Side-chain replacements in a minibinder against bacterial glycine cleavage system H protein

The target is the glycine cleavage system H protein from bacteria.

Target sequence: MSVPTDLLYSKDHEWVKKEADGKVRIGITEFAQKELGDIVFVELPEVGAELSAGDSFGSVESVKTVSELYAPVNGVVSEINDELEDSPEFVNESPYEKAWMIELESVDESAFEQLLDAAAYEKLIG

Starting binder sequence: RSEARRLFLAAARRLAGKGYVIVAYRKESDFFESPNVRAYLFRNDRRGIWLAPDRRNVYLFRSDDGELRPENAVRVRSEEEAERVLDELLR

In silico complex, binder last:
């Protein structure tokens, strides 16, 4: 299972990508989507929502279960991926590319120290 | 959550409880009230049912060969109706 080396990870299987201008993007990992099975609905927060690390920011729903999504870092939601309402299958097909879920701004840089790098995440899942 | 989303999950959960799994999906723009409705094929070893949530409705189609035939759609608007239709289709 390939784990991107340019991302950071939470123990709840969310990935974090550092963007230009201090923003981050958040999604779930290849491992997580395989465990969940076919995703049929994605629910995301409103732009402007304020999140602390560990807050639920949304949910993904498969036929078998509903899984909450947890913010891996603090921040304010600056964008959401509107395509996931119409194309939830992107979570299964392209978890690291098409299926980014939220973008956060005003992120505390110290929060990244609590996240796992790819090697640590590989060890966690495997 | 929309009513169609709730109906879809209720029907899908009933099918999953009977051993059906999603094996395919298809986006359709010509058969439904909305463009790009996602239809999902649930199968077991013998039977197939397409489920498609669209606006306030769920559409059900029996399809043992896997073909999506919109003319065979049964439109359901409540969990009770979905249950009844599924029970008849799965008889």
């Amino acid at each position: 299972m390939s784990v991107p080396t340019d991302l950071l990870y939470s123990k709840d299987h969310e990935w974090v990508k550092k963007e230009a201008d201090g923003k981050v993007r958040i999604g779930i990992t290849e491992f997580a989507q395989k465990e969940l099975g076919d995703i049929v609905f994605v629910e995301l927060p409103e732009v402007g929502a304020e999140l602390s690390a560990g807050d639920s920011f949304g949910s993904v729903e498969s036929v078998k279960t509903v899984s909450e999504l947890y913010a891996p870092v603090n921040g304010v939601v600056s964008e959401i991926n509107d395509e996931l309402e119409d194309s939830p299958e992107f979570v299964n097909e392209s978890p690291y590319e098409k299926a980014w879920m939220i973008e956060l701004e005003s992120v505390d840089e110290s929060a990244f120290e609590q996240l796992l790098d790819a090697a640590a995440y590989e060890k966690l899942i495997g | 959550r929309s009513e169609a989303r709730r109906l879809f999950l209720a029907a899908a959960r009933r099918l999953a409880g009977k051993g059906y799994v999603i094996v395919a999906y298809r986006k359709e723009s010509d058969f439904f009230e909305s463009p790009n409705v996602r239809a999902y094929l649930f199968r077991n070893d013998r039977r197939g049912i397409w489920l498609a949530p669209d606006r306030r409705n769920v559409y059900l189609f029996r399809s043992d060969d896997g073909e999506l035939r919109p003319e065979n759609a049964v439109r359901v608007r409540s969990e009770e109706e979905a249950e009844r239709v599924l029970d008849e289709l799965l008889r």

All structures and effects on binding described here are computed predictions, and none has been measured at the bench.

Step 1 makes A12K + R38M in the starting binder, and the result ranks lower. A long, positive side chain enters the first helix, while the second strand trades a positive charge for a neutral, flexible group. Neither design settles into a reliable position on the target, so there are no trustworthy contacts to compare. The starting sequence serves as the current lead.

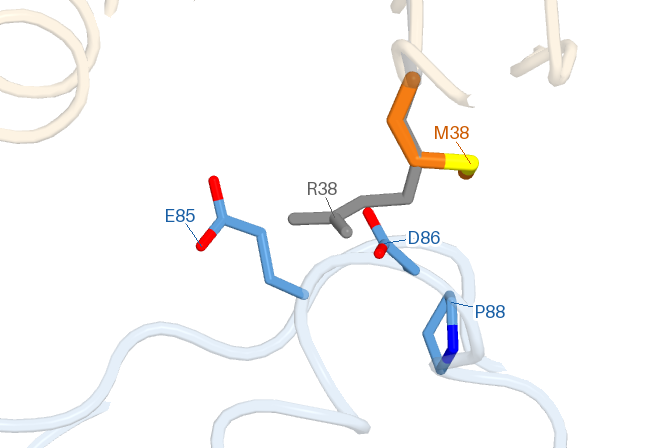
R38M near target E85, D86 and P88, with the old binder laid onto the new pose; in the close-ups the old side chain is gray, the new one orange and the target's residues blue. The close-ups each come from a single predicted structure, whose polar contacts are dashed; the text goes by what most predictions agree on, which may be fewer bonds.

Step 2, A12G + N36H, ranks about level with the current lead. Glycine removes a methyl group from the first helix, and histidine puts a ring where a loop had a small amide. The binder's placement stays uncertain, and the pair is not kept.

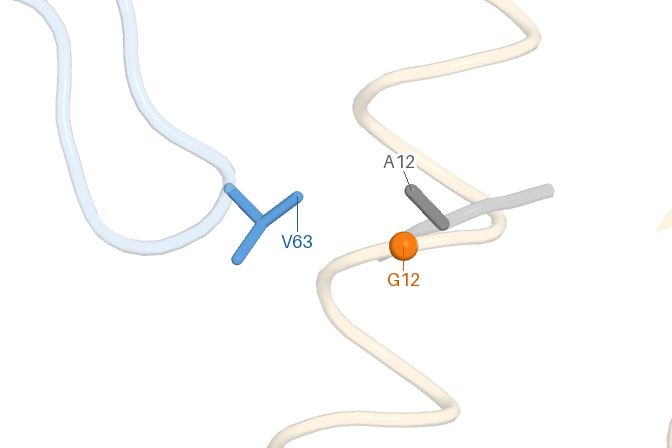
The A12G site with target V63.

In step 3, L9Y + R38L ranks worse. The first helix gains an aromatic ring at position 9, and strand position 38 becomes branched and hydrophobic. With no dependable model of the complex, contacts cannot explain the drop. Both pairs that remove binder R38 have ranked lower, but each includes another replacement that could be responsible.

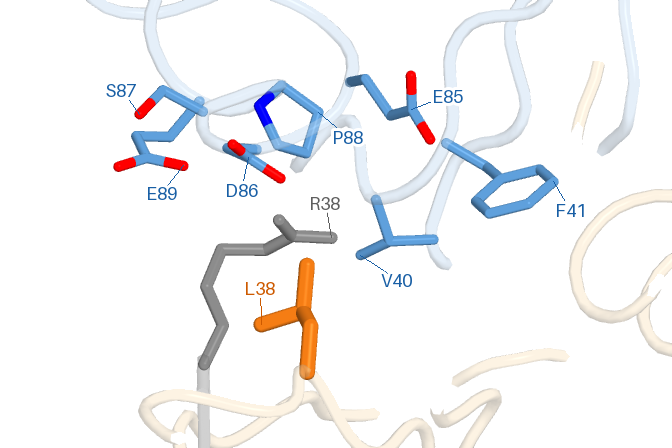
The R38L site with target V40, F41 and the stretch from E85 to E89.

Step 4 tries A12G alone, and the ranking is essentially unchanged. Trimming this helix position is not enough to give the binder a defined place on the target. The starting sequence remains the current lead.

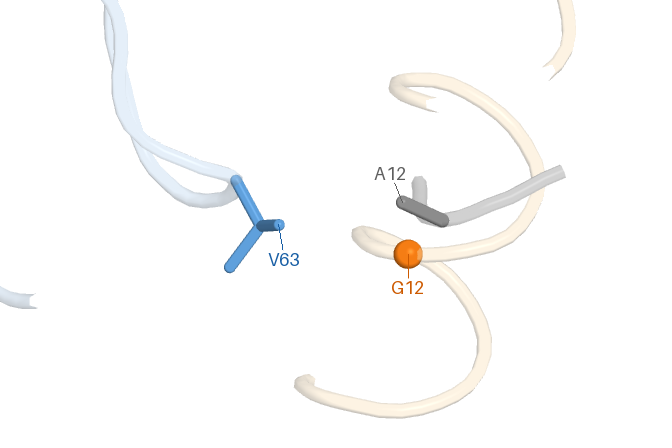
A12G shown beside target V63.

With F8T + K27Q, step 5 ranks lower. A large aromatic side chain in the first helix becomes small and polar, and the first strand loses a positive charge. The docking is unresolved before and after, so neither loss can be tied to a particular contact. Both replacements are dropped.

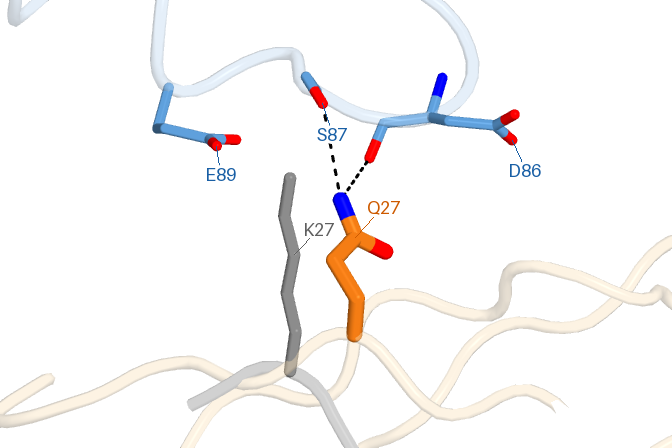
The K27Q site with target D86, S87 and E89.

Step 6 combines A12G + P53V and ranks far higher. For the first time the binder takes up a well-defined position. Its V53, in the third strand, rests against target F41, while G12 only grazes target V63. Since A12G alone made little difference, the gain points to P53V, although valine is not tested without the glycine.

Valine suits a strand and has a backbone NH that proline lacks, and its branched hydrocarbon is a natural partner for a phenylalanine ring. It may therefore help both the binder's sheet and the interface. This design becomes the current lead, carrying both replacements.

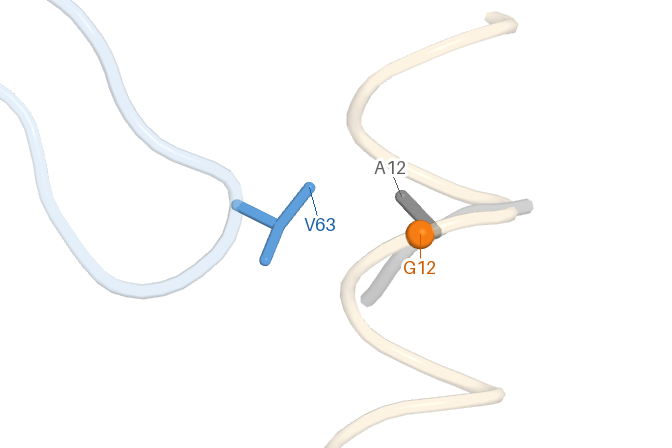
The A12G replacement and target V63.

Step 7, F8M, ranks far lower. In the current lead, binder F8 reaches from the first helix to lie against target V40 and F41, two neighboring hydrophobic strand residues. With methionine there, the complex is no longer predicted with confidence. Methionine is also hydrophobic, so greasiness alone seems insufficient: the broad, rigid ring probably fills this spot in a way a flexible chain cannot. F8 stays.

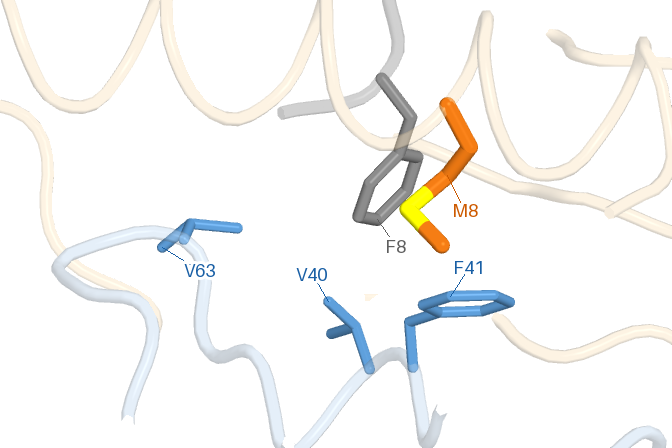
F8M with target V40, F41 and V63.

R38I, in step 8, also ranks far worse. Binder R38 in the second strand makes a hydrogen bond to the backbone of target V40 and leans against target P88. The isoleucine variant has no reliable placement. Arginine can reach a backbone carbonyl with its tip while laying its hydrocarbon stem against a proline, whereas isoleucine is short and has no side-chain donor. Losing that combination is a likely cause, and the replacement is discarded.

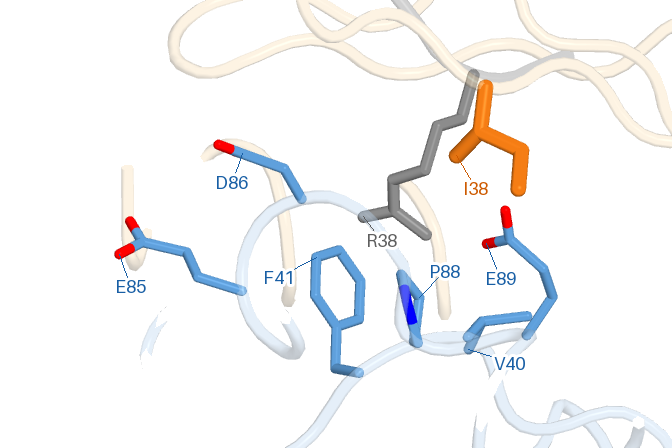
R38I with target V40, F41, E85, D86, P88 and E89.

Step 9 reverses a charge with R55D and ranks lower. From a binder loop, R55 forms salt bridges with E85 and D86 in a target helix. Aspartate keeps no steady contact with the target and would be expected to repel those acids.

The interface shifts elsewhere too. Binder N36 leaves target D86, while binder R1 gains a salt bridge to target E61, binder Y25 a hydrogen bond to the backbone of target D86, and binder R38 a contact with target F41. These gains apparently do not make up for the losses, and the current lead is unchanged.

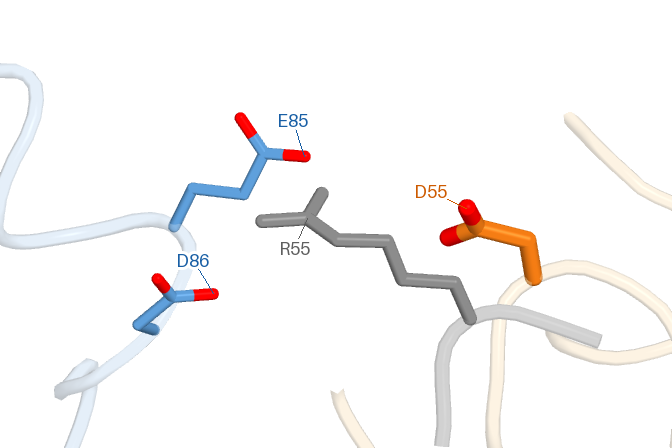
R55D with target E85 and D86.

Step 10 makes R5K, which ranks better. In the first helix, the arginine lies against target F41 and E43 and forms salt bridges with target E43 and E61. Lysine keeps those salt bridges and the contact with F41, but no longer nestles against E43. Binder F42 also loses touch with target V63.

Nothing is gained in the contacts, so they do not explain the improvement. The slimmer lysine may simply sit more comfortably beside the ring while still presenting a positive charge to the glutamates. K5 joins G12 and V53 in the current lead.

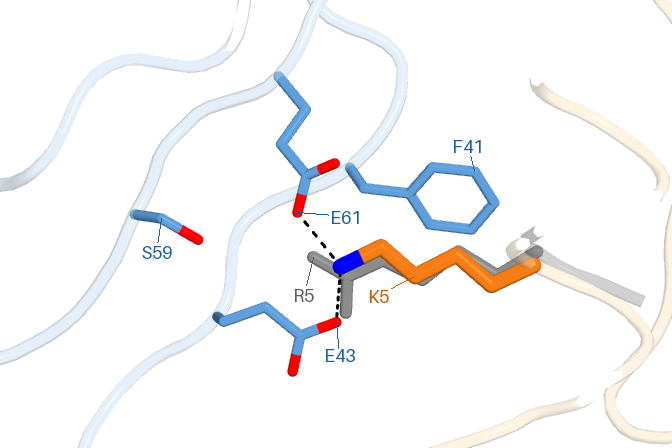
R5K with target F41, E43, S59 and E61.

In step 11, K5R + R38M ranks far lower. Before the change, binder K5 engages target F41, E43 and E61, and binder R38 bonds to the backbone of target V40 while touching target D86 and P88. Afterward the binder's position is uncertain. Arginine at position 5 supported a defined complex earlier, which makes R38M the stronger suspect, especially as methionine cannot donate that hydrogen bond. This pair does not separate the two effects, however, and neither replacement is kept.

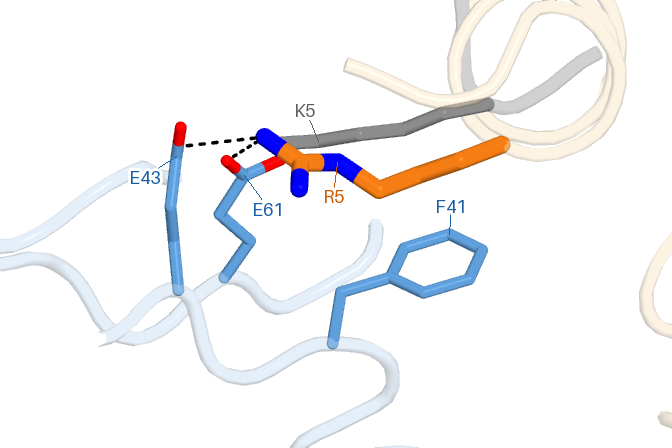
The K5R site with target F41, E43 and E61.

Step 12 shrinks two side chains with F8T + V53A, and the design ranks much worse. Binder F8 covers target V40 and F41, and binder V53 meets F41 from the third strand. With threonine and alanine in their places, no convincing docked arrangement remains. Both replacements take hydrophobic surface away from the same target ring, which plausibly leaves it poorly covered. Their separate shares are unknown, and the current lead stands.

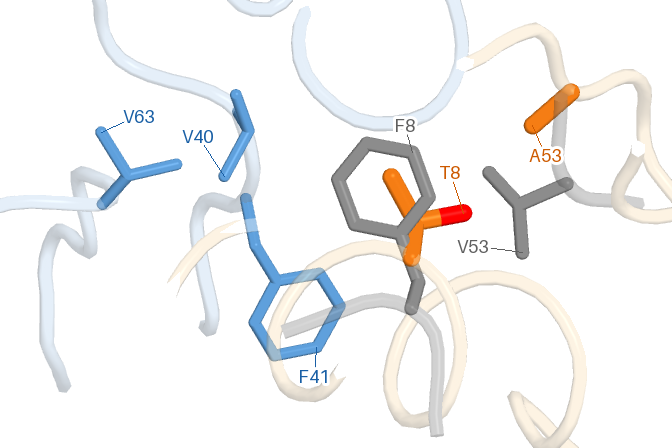
F8T + V53A with target V40, F41 and V63.

Step 13, R1M, ranks lower. The arginine at the binder's N-terminus forms a salt bridge with target E43, whereas methionine finds no lasting partner. Binder R13 and F42 both pick up contact with target V63, yet the design still falls behind. A positive charge near this acidic part of the target appears useful even on a chain end, so R1 is retained.

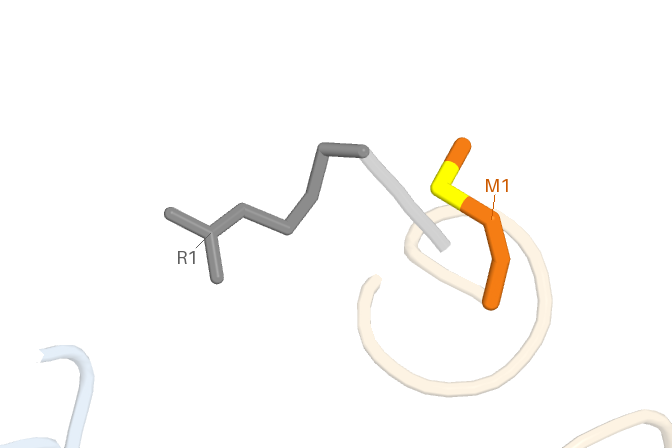
R1M, with the old binder laid onto the new pose and no target residue close enough to be drawn.

For step 14 the replacement is R38W, and it ranks far worse. The arginine's hydrogen bond to the target V40 backbone and its contacts with target D86 and P88 give way to a complex that cannot be placed reliably. Tryptophan is large and has an NH donor, but it is rigid and uncharged. Together with R38I, this suggests that the site wants arginine's flexible reach and charged, hydrogen-bonding tip, and that hydrophobic bulk is no substitute. R38 stays.

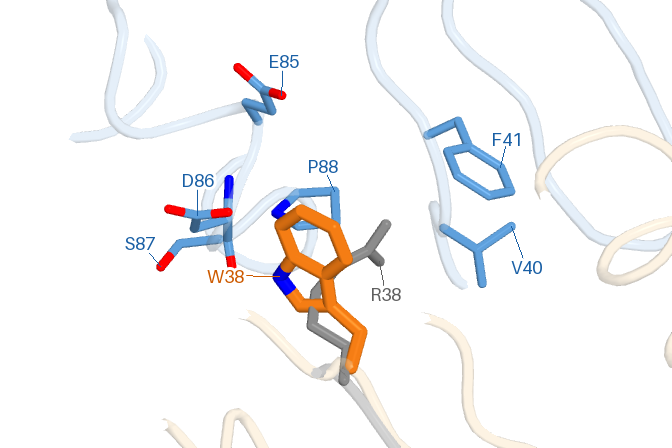
R38W, with the variant laid onto the earlier design's pose, beside target V40, F41 and E85 through P88.

Step 15 introduces Y25M and ranks higher. In the first strand, binder Y25 lies against target E89 and makes a hydrogen bond to target E93. Methionine keeps the contact with E89 and gives up the hydrogen bond. Elsewhere, binder A16 now meets target K64, and binder F42 meets target V63.

One reading is that the narrower, more adaptable side chain lets the binder settle closer to the target loop holding V63 and K64. Whatever the cause, the hydrogen bond to E93 is dispensable in this model. The current lead now carries R5K + A12G + Y25M + P53V.

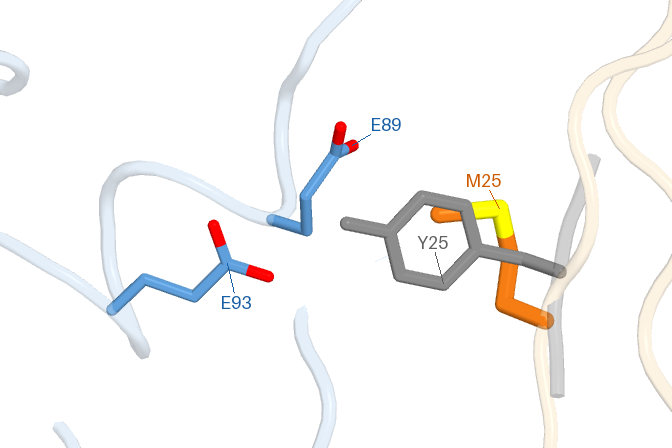
Y25M with target E89 and E93.

K5F + K27Q, in step 16, ranks far lower. Binder K5 had touched target F41 and paired with target E43 and E61. Binder K27, in the first strand, had made a hydrogen bond to target S87 and a salt bridge to target E89. The variant loses its defined position on the target. Phenylalanine might still meet F41, and glutamine can still form hydrogen bonds, but neither can form a salt bridge. Removing positive charge from two acidic patches is a reasonable explanation, though the effect cannot be assigned to either site alone. Both lysines remain.

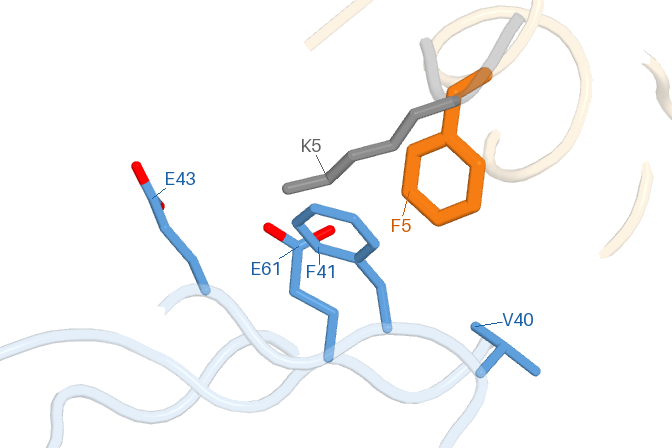
The K5F site with target V40, F41, E43 and E61.

Step 17 removes a single hydroxyl with Y40F, and the design ranks far worse. Either ring at this position in the binder's second strand rests against target V40. The differences appear elsewhere: binder R55 loses its salt bridges to target E85 and D86, binder A16 leaves target K64, and binder R1 gains a contact with target E61.

The tyrosine shows no hydrogen bond to the target, so its own contacts do not account for so large a drop. The hydroxyl may help hold neighboring binder side chains or the overall docking angle. Y40 is kept.

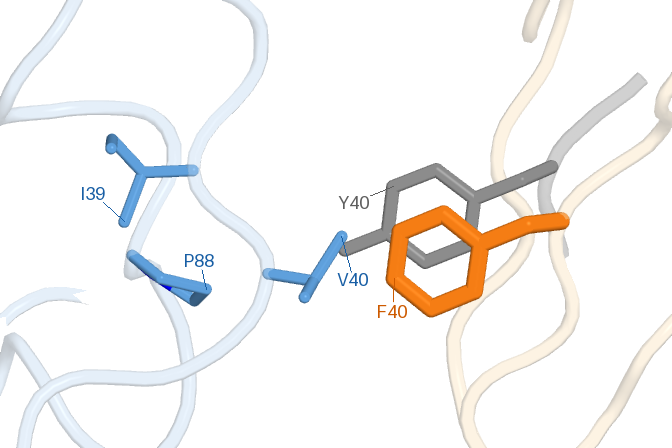
Y40F with target I39, V40 and P88.

In step 18, I22Y ranks much lower. Binder I22, in the first strand, sits against D38 in a target loop, and tyrosine does the same. The contact between binder A16 and target K64 disappears. That loss alone hardly explains the size of the drop, but the longer ring may crowd this edge of the interface and prop the first helix away. The compact isoleucine stays.

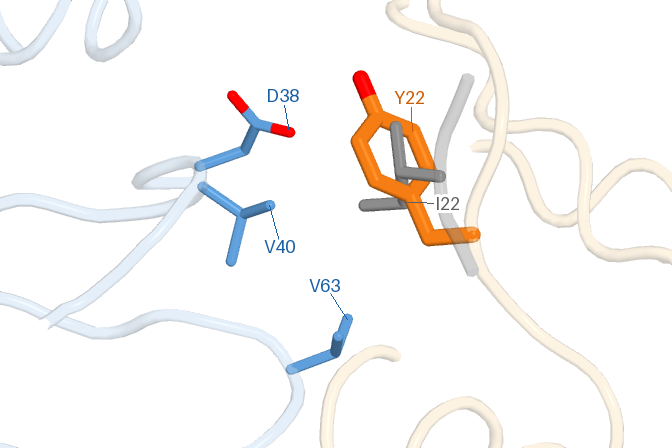
I22Y with target D38, V40 and V63.

Step 19, R55Y, ranks worse. The loop arginine's salt bridges with target E85 and D86 are exchanged for a tyrosine lying against E85. As with aspartate in step 9, the positive charge is gone and the ranking falls. The two results suggest that this position should complement the acidic pair, and that merely touching it is not enough. The replacement is not kept.

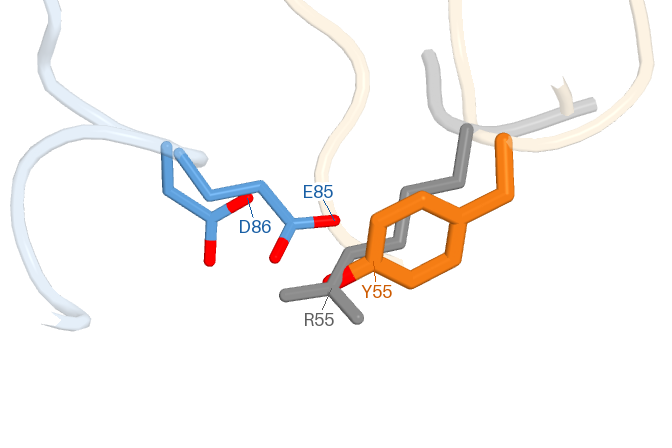
R55Y with target E85 and D86.

The best design overall is the one from step 15, with R5K + A12G + Y25M + P53V. It ranks far higher than the starting binder, and its interface is predicted with confidence.

Final binder sequence: RSEAKRLFLAAGRRLAGKGYVIVAMRKESDFFESPNVRAYLFRNDRRGIWLAVDRRNVYLFRSDDGELRPENAVRVRSEEEAERVLDELLR

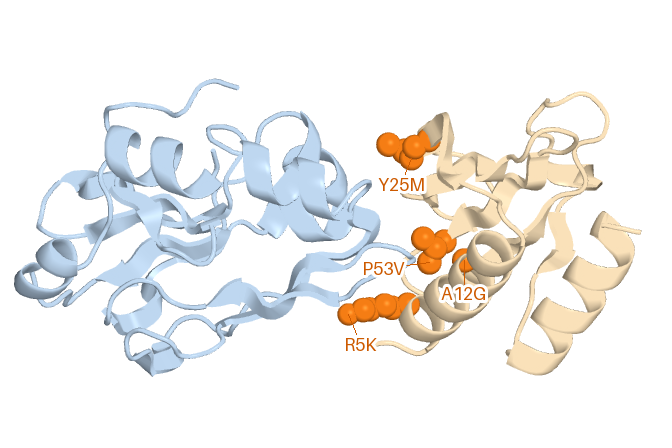
The whole final complex, with the target pale blue, the binder pale orange and the side chains that differ from the start as orange spheres.

The predictions favor a binder that covers the target's hydrophobic V40 and F41 and meets the surrounding acids with positive charge. At the center, binder F8 lies against both residues, L9 and V53 against F41, and Y40 against V40. The preferred side chains are an aromatic ring at 8, a strand-friendly branched group at 53 and tyrosine, with its hydroxyl, at 40. Arginine at binder position 38 bonds to the target V40 backbone and rests on P88, and every variant without it ranks lower.

Around this center, the models favor lysine at binder position 5 for target E43 and E61, arginine at 55 for E85 and D86, and arginine at the N-terminus. Binder K27 serves target S87 and E89, though it is never changed alone. At the edges, compact or flexible side chains fare well, with binder I22 against target D38 and M25 against target E89. Binder A16, N36 and F42 complete the surface at target K64, D86 and V63.

For predicted binding, the things to avoid are proline at binder position 53, less ring or hydrocarbon surface over target F41, a hydrophobic substitute for binder R38, a bulky ring at 22, and neutral or negative side chains where the binder's positive charges face the target's acids. Even a conservative replacement such as F8M or Y40F can carry a large predicted cost.